Designing an antibody Fv against a BrnT family toxin

The target, a BrnT family toxin from Pseudomonadota: MSDPDYEWDAAKAKQNLAKHGVPFETVTGFDWRTAIEAEDTRYDYGETRMQALGKIDGRYHVLVYAWRGDRIRVISLRKANRREIP

The starting Fv, numbered sequentially along each chain: VH: EVQLQQSGAELVKPGSSVKISCKTSGDTSNRNSINWVKQSHGKSLEWIGNINLAHGETRYNQKFKGKATLTVDKSSSTAYIQLNSLTSEDSAVYYCARRSDELDLLLLGALAYWGQGTTLTVSS VL: DIVMTQSPASLSASVGDTVTITCRASEFFEFHLTWYQQKQGGSPQLLVYAVDNLYDAVPSRFSGSGSGTQFSLKINRLQPEDFGTYYCQHKYMYLIAFGGGTKLEIK

Every structure and binding outcome here is a computed prediction, and nothing has been measured.

1. Q: What does heavy p.Leu108Ile + p.Gly109Ser do to the starting design? A: The pair is predicted to be harmful. In CDR-H3, Leu108 rests against target Ala38, while Gly109 has no steady partner. The variant has no reliable pose, so neither isoleucine's branching nor the loss of glycine's flexibility can be singled out. The starting design remains the current lead.

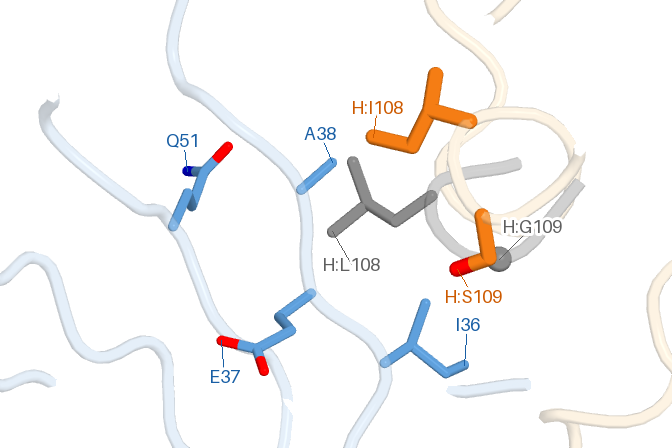
Heavy p.Leu108Ile + p.Gly109Ser near target Ile36, Glu37, Ala38 and Gln51, with old side chains gray, new ones orange and target residues blue. Here and below, any dashes link polar atoms that lie close in one sampled model; the description keeps to bonds found in a majority of the models.

2. Q: How does light p.Tyr94Ser fare in CDR-L3? A: It is predicted to be harmless, without improving on the current lead. Tyrosine lies against target Trp67, whereas serine makes a backbone hydrogen bond to target Glu37. Heavy Ser33 and Asn52 also gain bonds, to target Glu39 and Thr48. These gains may offset the lost ring, but the replacement is not kept.

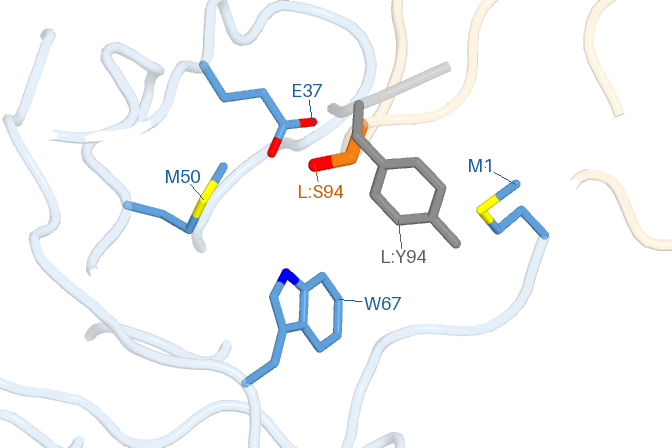
Light p.Tyr94Ser with target Glu37 and Trp67.

3. Q: What follows from heavy p.Arg99Glu + light p.Phe29Leu? A: The prediction is very harmful, and both are dropped. Heavy Arg99 in CDR-H3 donates a hydrogen bond to the backbone of target Glu39, while light Phe29 only grazes target Arg33. No convincing pose emerges. Putting a negative charge by an acidic stretch is a plausible cause, though it is not tested alone.

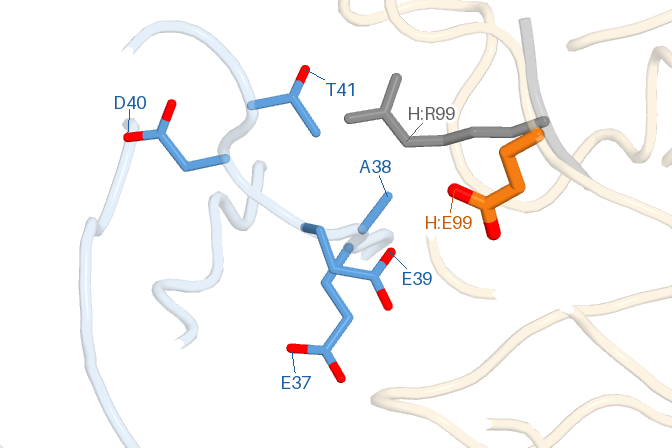
Heavy p.Arg99Glu, laid onto the earlier design's pose, near target Glu37, Glu39 and Asp40.

4. Q: What about heavy p.Asn32Ser + p.Leu105Phe? A: This design is predicted to be harmless but no better, so the current lead stands. Position 32 skims target Thr41 before and after. Leu105 in CDR-H3 just reaches target Ile36 and Gln51, whereas phenylalanine settles against Gln51, Leu53, Val62 and Glu84. There appears to be room for a ring, yet the added contact brings the pair no advantage.

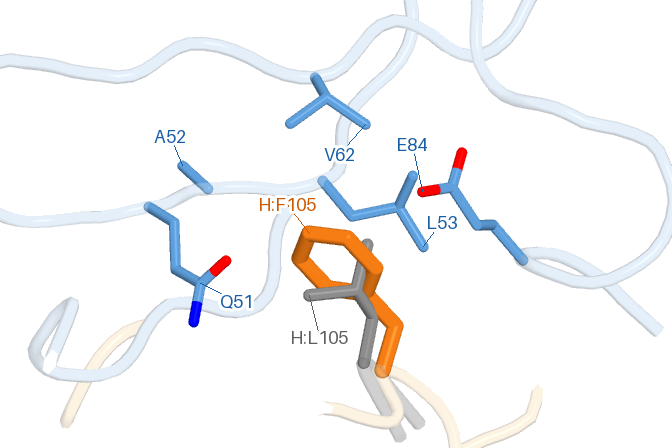
Heavy p.Leu105Phe with target Gln51, Leu53, Val62 and Glu84.

5. Q: How does heavy p.Arg59Asn + p.Leu106Phe compare? A: It is predicted to be severely harmful and is set aside. Arg59 in CDR-H2 lies against target Trp67, and Leu106 brushes target Ile36. Asparagine may be too short to reach the tryptophan, or phenylalanine too bulky, but without a trustworthy pose the cause stays open.

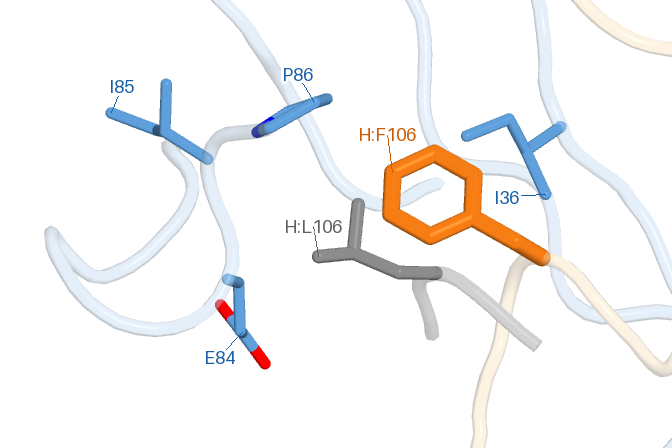
Heavy p.Leu106Phe near target Ile36 and Pro86.

6. Q: What happens with heavy p.Asn52Glu + p.Leu105Ile? A: The change is predicted to be harmful, and neither replacement stays. Asn52 in CDR-H2 sits at the edge of target Glu39 and Thr48, and Leu105 makes only glancing contact. The variant's placement is uncertain. Repulsion between the new glutamate and Glu39 is possible, but isoleucine could also contribute.

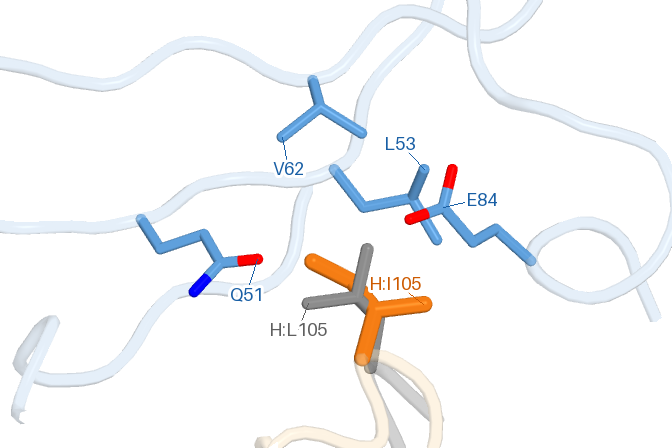
Heavy p.Leu105Ile near target Gln51, Leu53 and Val62.

7. Q: What is the effect of heavy p.Arg31Lys in CDR-H1? A: In this design it is predicted to be harmful, and arginine stays. Arg31 hydrogen-bonds to the backbone of target Thr41 and lies along Thr41, Tyr43 and Asp44. Lysine preserves the charge but yields no dependable pose, so charge alone seems insufficient in this setting.

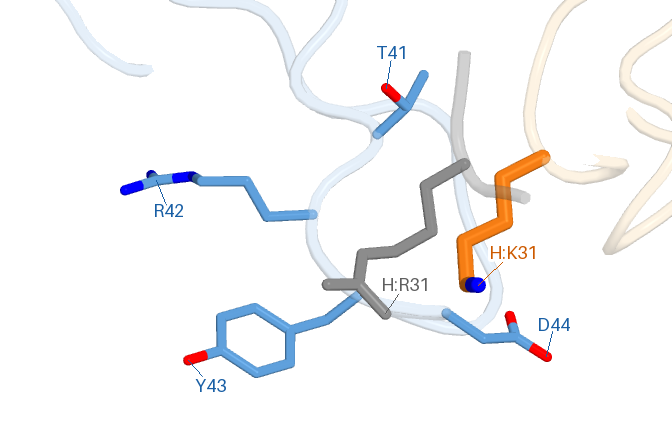
Heavy p.Arg31Lys near target Thr41, Tyr43 and Asp44.

8. Q: Where does light p.Phe31Tyr + p.His32Gln in CDR-L1 take the design? A: The pair is predicted to be helpful and becomes the current lead. Phe31 touches target Pro86, whereas tyrosine covers target Thr34 and Ile36 and hydrogen-bonds to Tyr60. His32 rests on Ile36, while glutamine only skims target Ala35 to Glu37. Elsewhere, heavy Arg59 bonds to the target Gly69 backbone, heavy Leu105 meets Ile36 and light Ile2 meets target Met1. A ring with a polar tip plausibly suits this mixed surface, though the replacements share the credit.

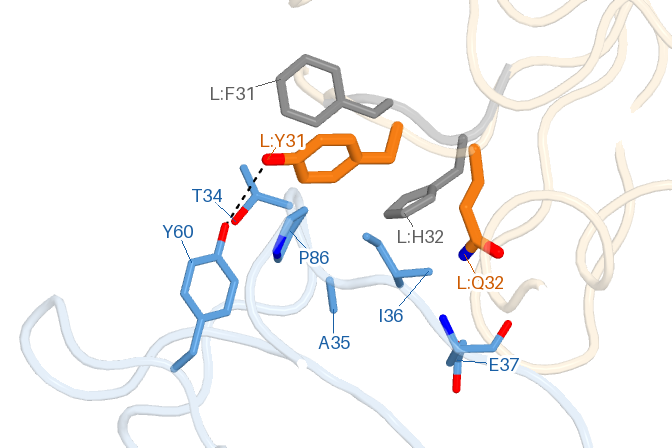
Light p.Phe31Tyr + p.His32Gln, with the old binder laid onto the new pose, near target Thr34, Ile36, Tyr60 and Pro86.

9. Q: What does light p.Phe29Tyr do in the same loop? A: It is predicted to be harmful, so phenylalanine stays. Either ring only grazes target Arg33, and light Ile2 loses touch with target Met1. The hydroxyl gains no target partner, but the contacts do little to explain the decline.

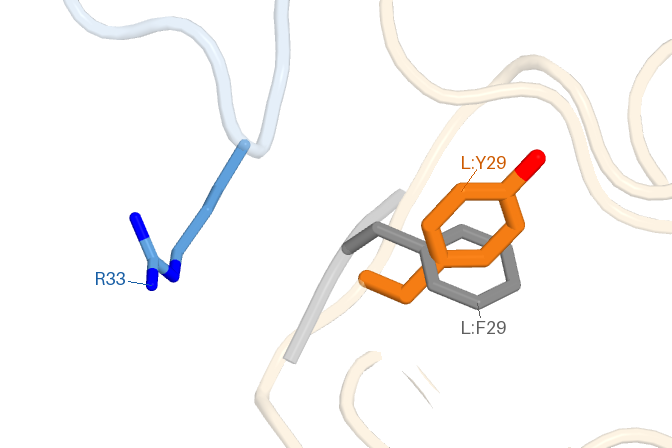
Light p.Phe29Tyr with target Arg33.

10. Q: How does heavy p.Arg31Trp + light p.Tyr31Trp perform? A: The predicted effect is harmful, and the current lead holds. The heavy tryptophan covers target Thr41, Tyr43 and Asp44 without arginine's bond to the Thr41 backbone. The light one retains Ile36 and the Tyr60 bond, reaches Pro86 and bonds to the Thr34 backbone. Other contacts come and go, with heavy Asn52 and Arg59 losing bonds to target Glu39 and Gly69. The larger rings may disturb the surrounding fit.

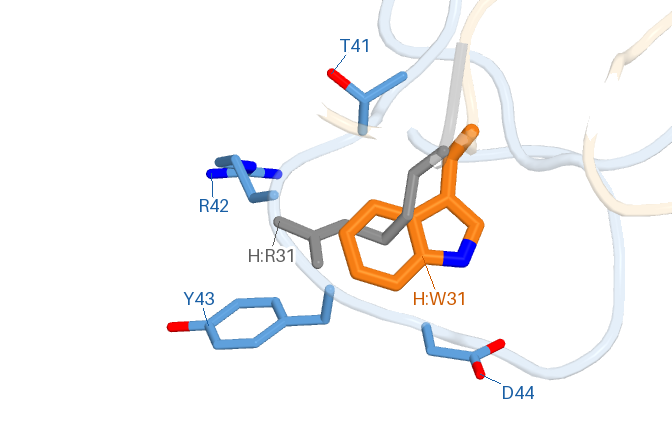
Heavy p.Arg31Trp with target Thr41, Tyr43 and Asp44.

11. Q: What comes of heavy p.Ser33Gly + p.Leu105Phe? A: This pair is predicted to be highly harmful and is discarded. Ser33 hydrogen-bonds to target Glu39, and Leu105 rests on target Ile36. The variant finds no reliable pose. Since design 4 tolerates Phe105, suspicion falls on the lost serine hydroxyl, although the surrounding sequence differs.

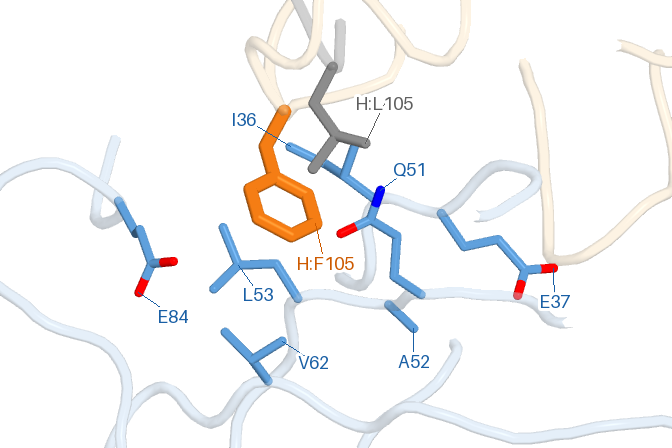
Heavy p.Leu105Phe near target Ile36, Gln51 and Leu53.

12. Q: And heavy p.Arg31Met + p.Asn32Asp? A: It is predicted to be harmful, leaving the current lead in place. Methionine touches target Thr41 and Asp44 but gives up arginine's backbone bond and Tyr43 contact. Where Asn32 skims Thr41, aspartate brings a negative charge close to target Glu39, and heavy Asn52 loses its bond to that residue. Making CDR-H1 more negative probably suits this acidic patch poorly.

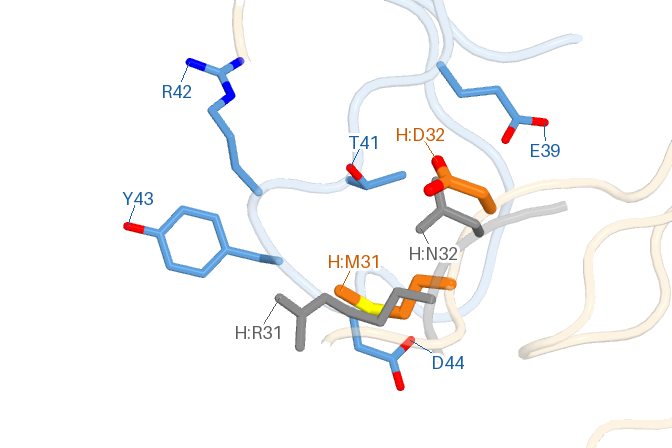
Heavy p.Arg31Met + p.Asn32Asp with target Glu39, Thr41, Tyr43 and Asp44.

13. Q: What results from heavy p.Arg31Lys + light p.Tyr94Ser? A: Together they are predicted to be helpful, and both enter the current lead. Lysine lies along target Thr41, Tyr43 and Asp44 without arginine's backbone bond. Serine trades tyrosine's packing on target Trp67 for a hydrogen bond to it, plus a backbone bond to Glu37. Heavy Ser33 gains a bond to target Glu39, and heavy Asn52 and Glu57 to Thr48, while light Met93 leaves target Ile72. Neither replacement helps the starting design alone, so the benefit may depend on their pairing or on the revised CDR-L1.

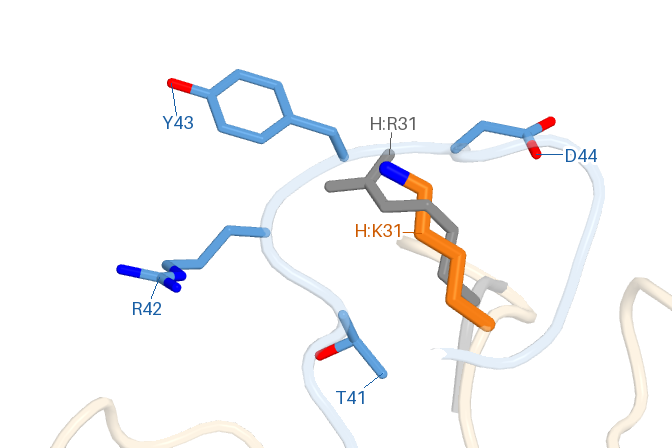
Heavy p.Arg31Lys with target Thr41, Tyr43 and Asp44.

14. Q: What does heavy p.His55Arg do in CDR-H2? A: It is predicted to be strongly harmful, and histidine stays. Both residues lie against target Gly46 and Glu47, but the hydrogen bond moves from the Glu47 backbone to that of Gly46. Heavy Asn52 loses its bond to target Thr48, and light Gln32 its bonds to target Glu37. Despite a complementary charge, the longer side chain may unsettle the wider interface.

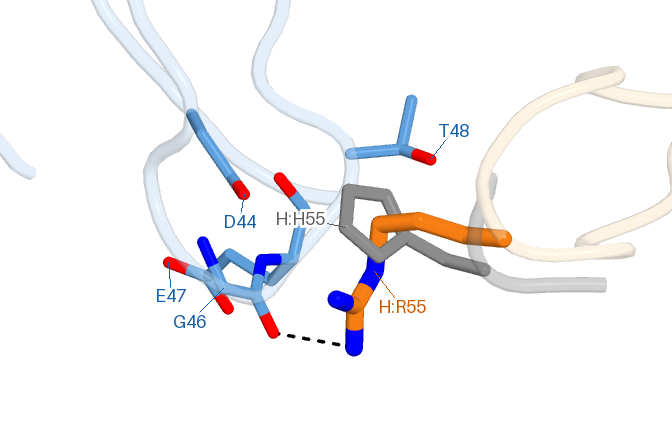
Heavy p.His55Arg with target Gly46, Glu47 and Thr48.

15. Q: How does heavy p.Lys31Asn + p.His55Glu turn out? A: The outcome is predicted to be very harmful, so neither is kept. Asparagine bonds to the target Asp40 backbone in place of lysine's contacts with Thr41, Tyr43 and Asp44. Glutamate touches target Glu47 but loses Gly46 and the backbone bond, and heavy Glu57 loses its bonds to target Thr48. Like arginine, glutamate fails to reproduce histidine's bond, which may matter, though Asn31 could share the blame.

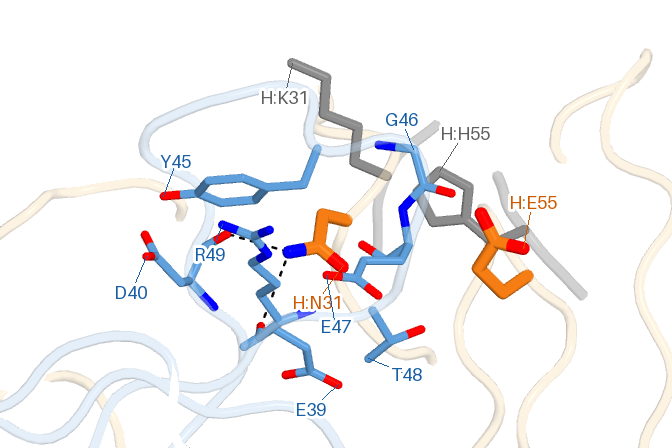
Heavy p.Lys31Asn + p.His55Glu with target Asp40, Gly46, Glu47 and Thr48.

16. Q: What is the consequence of heavy p.Leu106Ser? A: This replacement is predicted to be severely harmful and is rejected. Leucine now packs against target Ile36, whereas serine finds no lasting partner. Neighbouring heavy Leu105 also loses Ile36 and Gln51, and heavy Asn52 its Thr48 bond. Leucine probably helps hold CDR-H3 against this nonpolar spot.

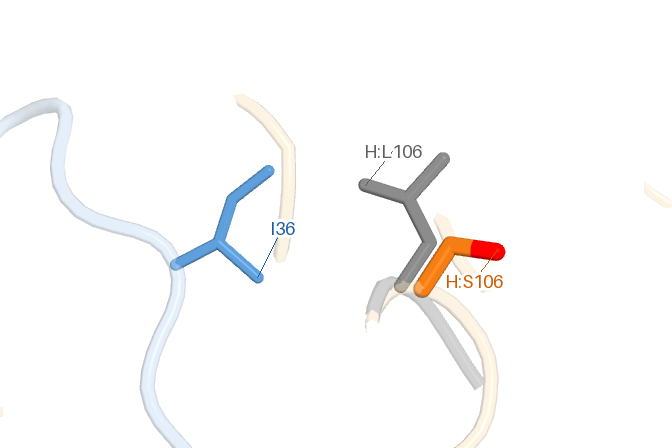
Heavy p.Leu106Ser with target Ile36.

17. Q: What about heavy p.His55Arg + light p.Tyr92Thr? A: The design is predicted to be highly harmful, and the current lead is unchanged. It replaces the histidine at target Gly46 and Glu47 and the ring spanning target Met1, Trp32 and Arg33, and no credible pose remains. Arg55 alone is already very damaging, so threonine's share is unknown.

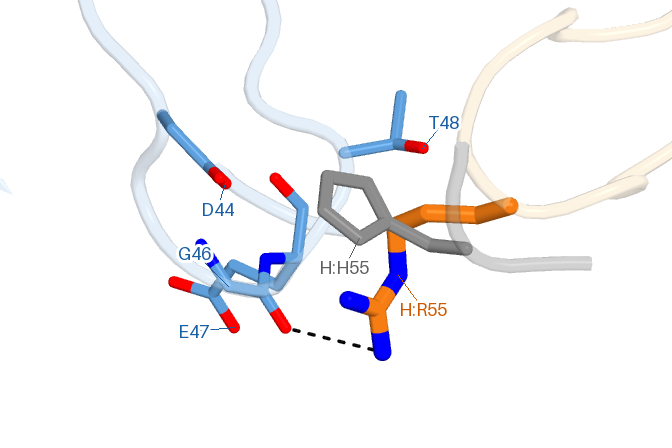
Heavy p.His55Arg near target Gly46, Glu47 and Thr48.

18. Q: How does light p.Met93Leu fare in CDR-L3? A: It is predicted to be helpful and joins the current lead. Leucine keeps methionine's packing against target Pro4, Trp32 and Trp67 and its backbone bond to Glu37, while light Phe28 loses target Thr34. The contacts do not explain the gain, though a less flexible side chain may sit more readily in this hydrophobic site.

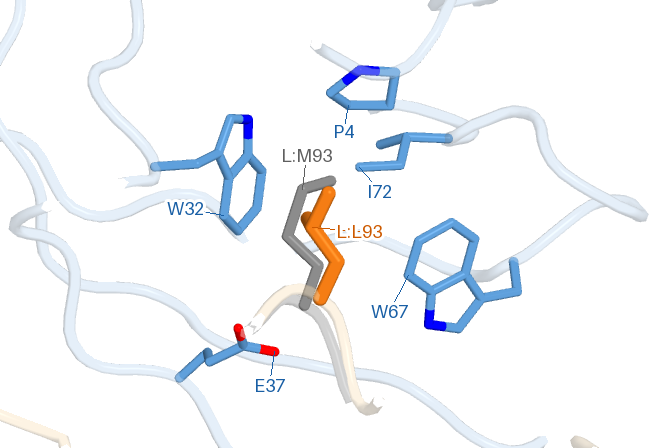
Light p.Met93Leu with target Pro4, Trp32, Glu37 and Trp67.

The best overall is design 18, predicted to be far better than the start, with a confidently modelled interface. It carries heavy p.Arg31Lys and light p.Phe31Tyr + p.His32Gln + p.Met93Leu + p.Tyr94Ser.

Its sequence: VH: EVQLQQSGAELVKPGSSVKISCKTSGDTSNKNSINWVKQSHGKSLEWIGNINLAHGETRYNQKFKGKATLTVDKSSSTAYIQLNSLTSEDSAVYYCARRSDELDLLLLGALAYWGQGTTLTVSS VL: DIVMTQSPASLSASVGDTVTITCRASEFFEYQLTWYQQKQGGSPQLLVYAVDNLYDAVPSRFSGSGSGTQFSLKINRLQPEDFGTYYCQHKYLSLIAFGGGTKLEIK

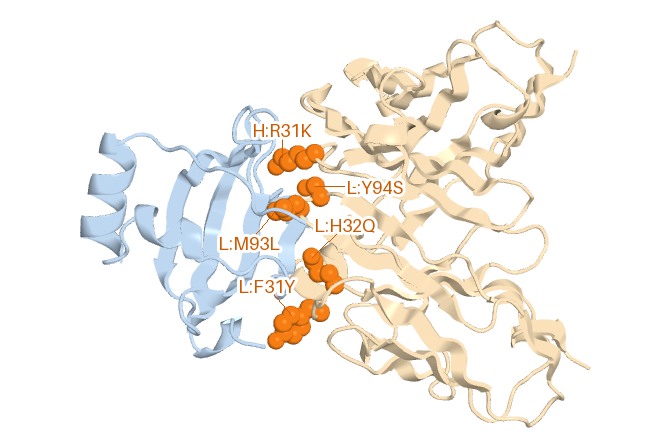
The whole final complex, with the target pale blue, the binder pale orange and side chains that differ from the start as orange spheres.

The predictions favor nonpolar side chains on the target's hydrophobic patches: heavy Leu105 and Leu106 on Ile36, heavy Leu108 on Ala38, and light Leu93 among Pro4, Trp32 and Trp67. Tyrosines at light 31 and 92 cover mixed surfaces, the former also bonding to target Tyr60.

Along the acidic stretch, they favor hydrogen-bond partners: light Gln32, Lys91 and Ser94 at target Glu37, heavy Ser33 and Arg99 at Glu39, and heavy Asn52 and Glu57 at Thr48. Heavy 31 appears to suit a long, positive side chain beside target Tyr43 and Asp44, with the choice of lysine or arginine depending on context. Heavy 55 does best as histidine, bonded to the target Glu47 backbone.

Single replacements argue against arginine at heavy 55, serine at heavy 106 and tyrosine at light 29. Paired ones suggest, less firmly, avoiding new negative charge near target Glu39 or Glu47, loss of the heavy Ser33 hydroxyl, and bulk added merely for more contact.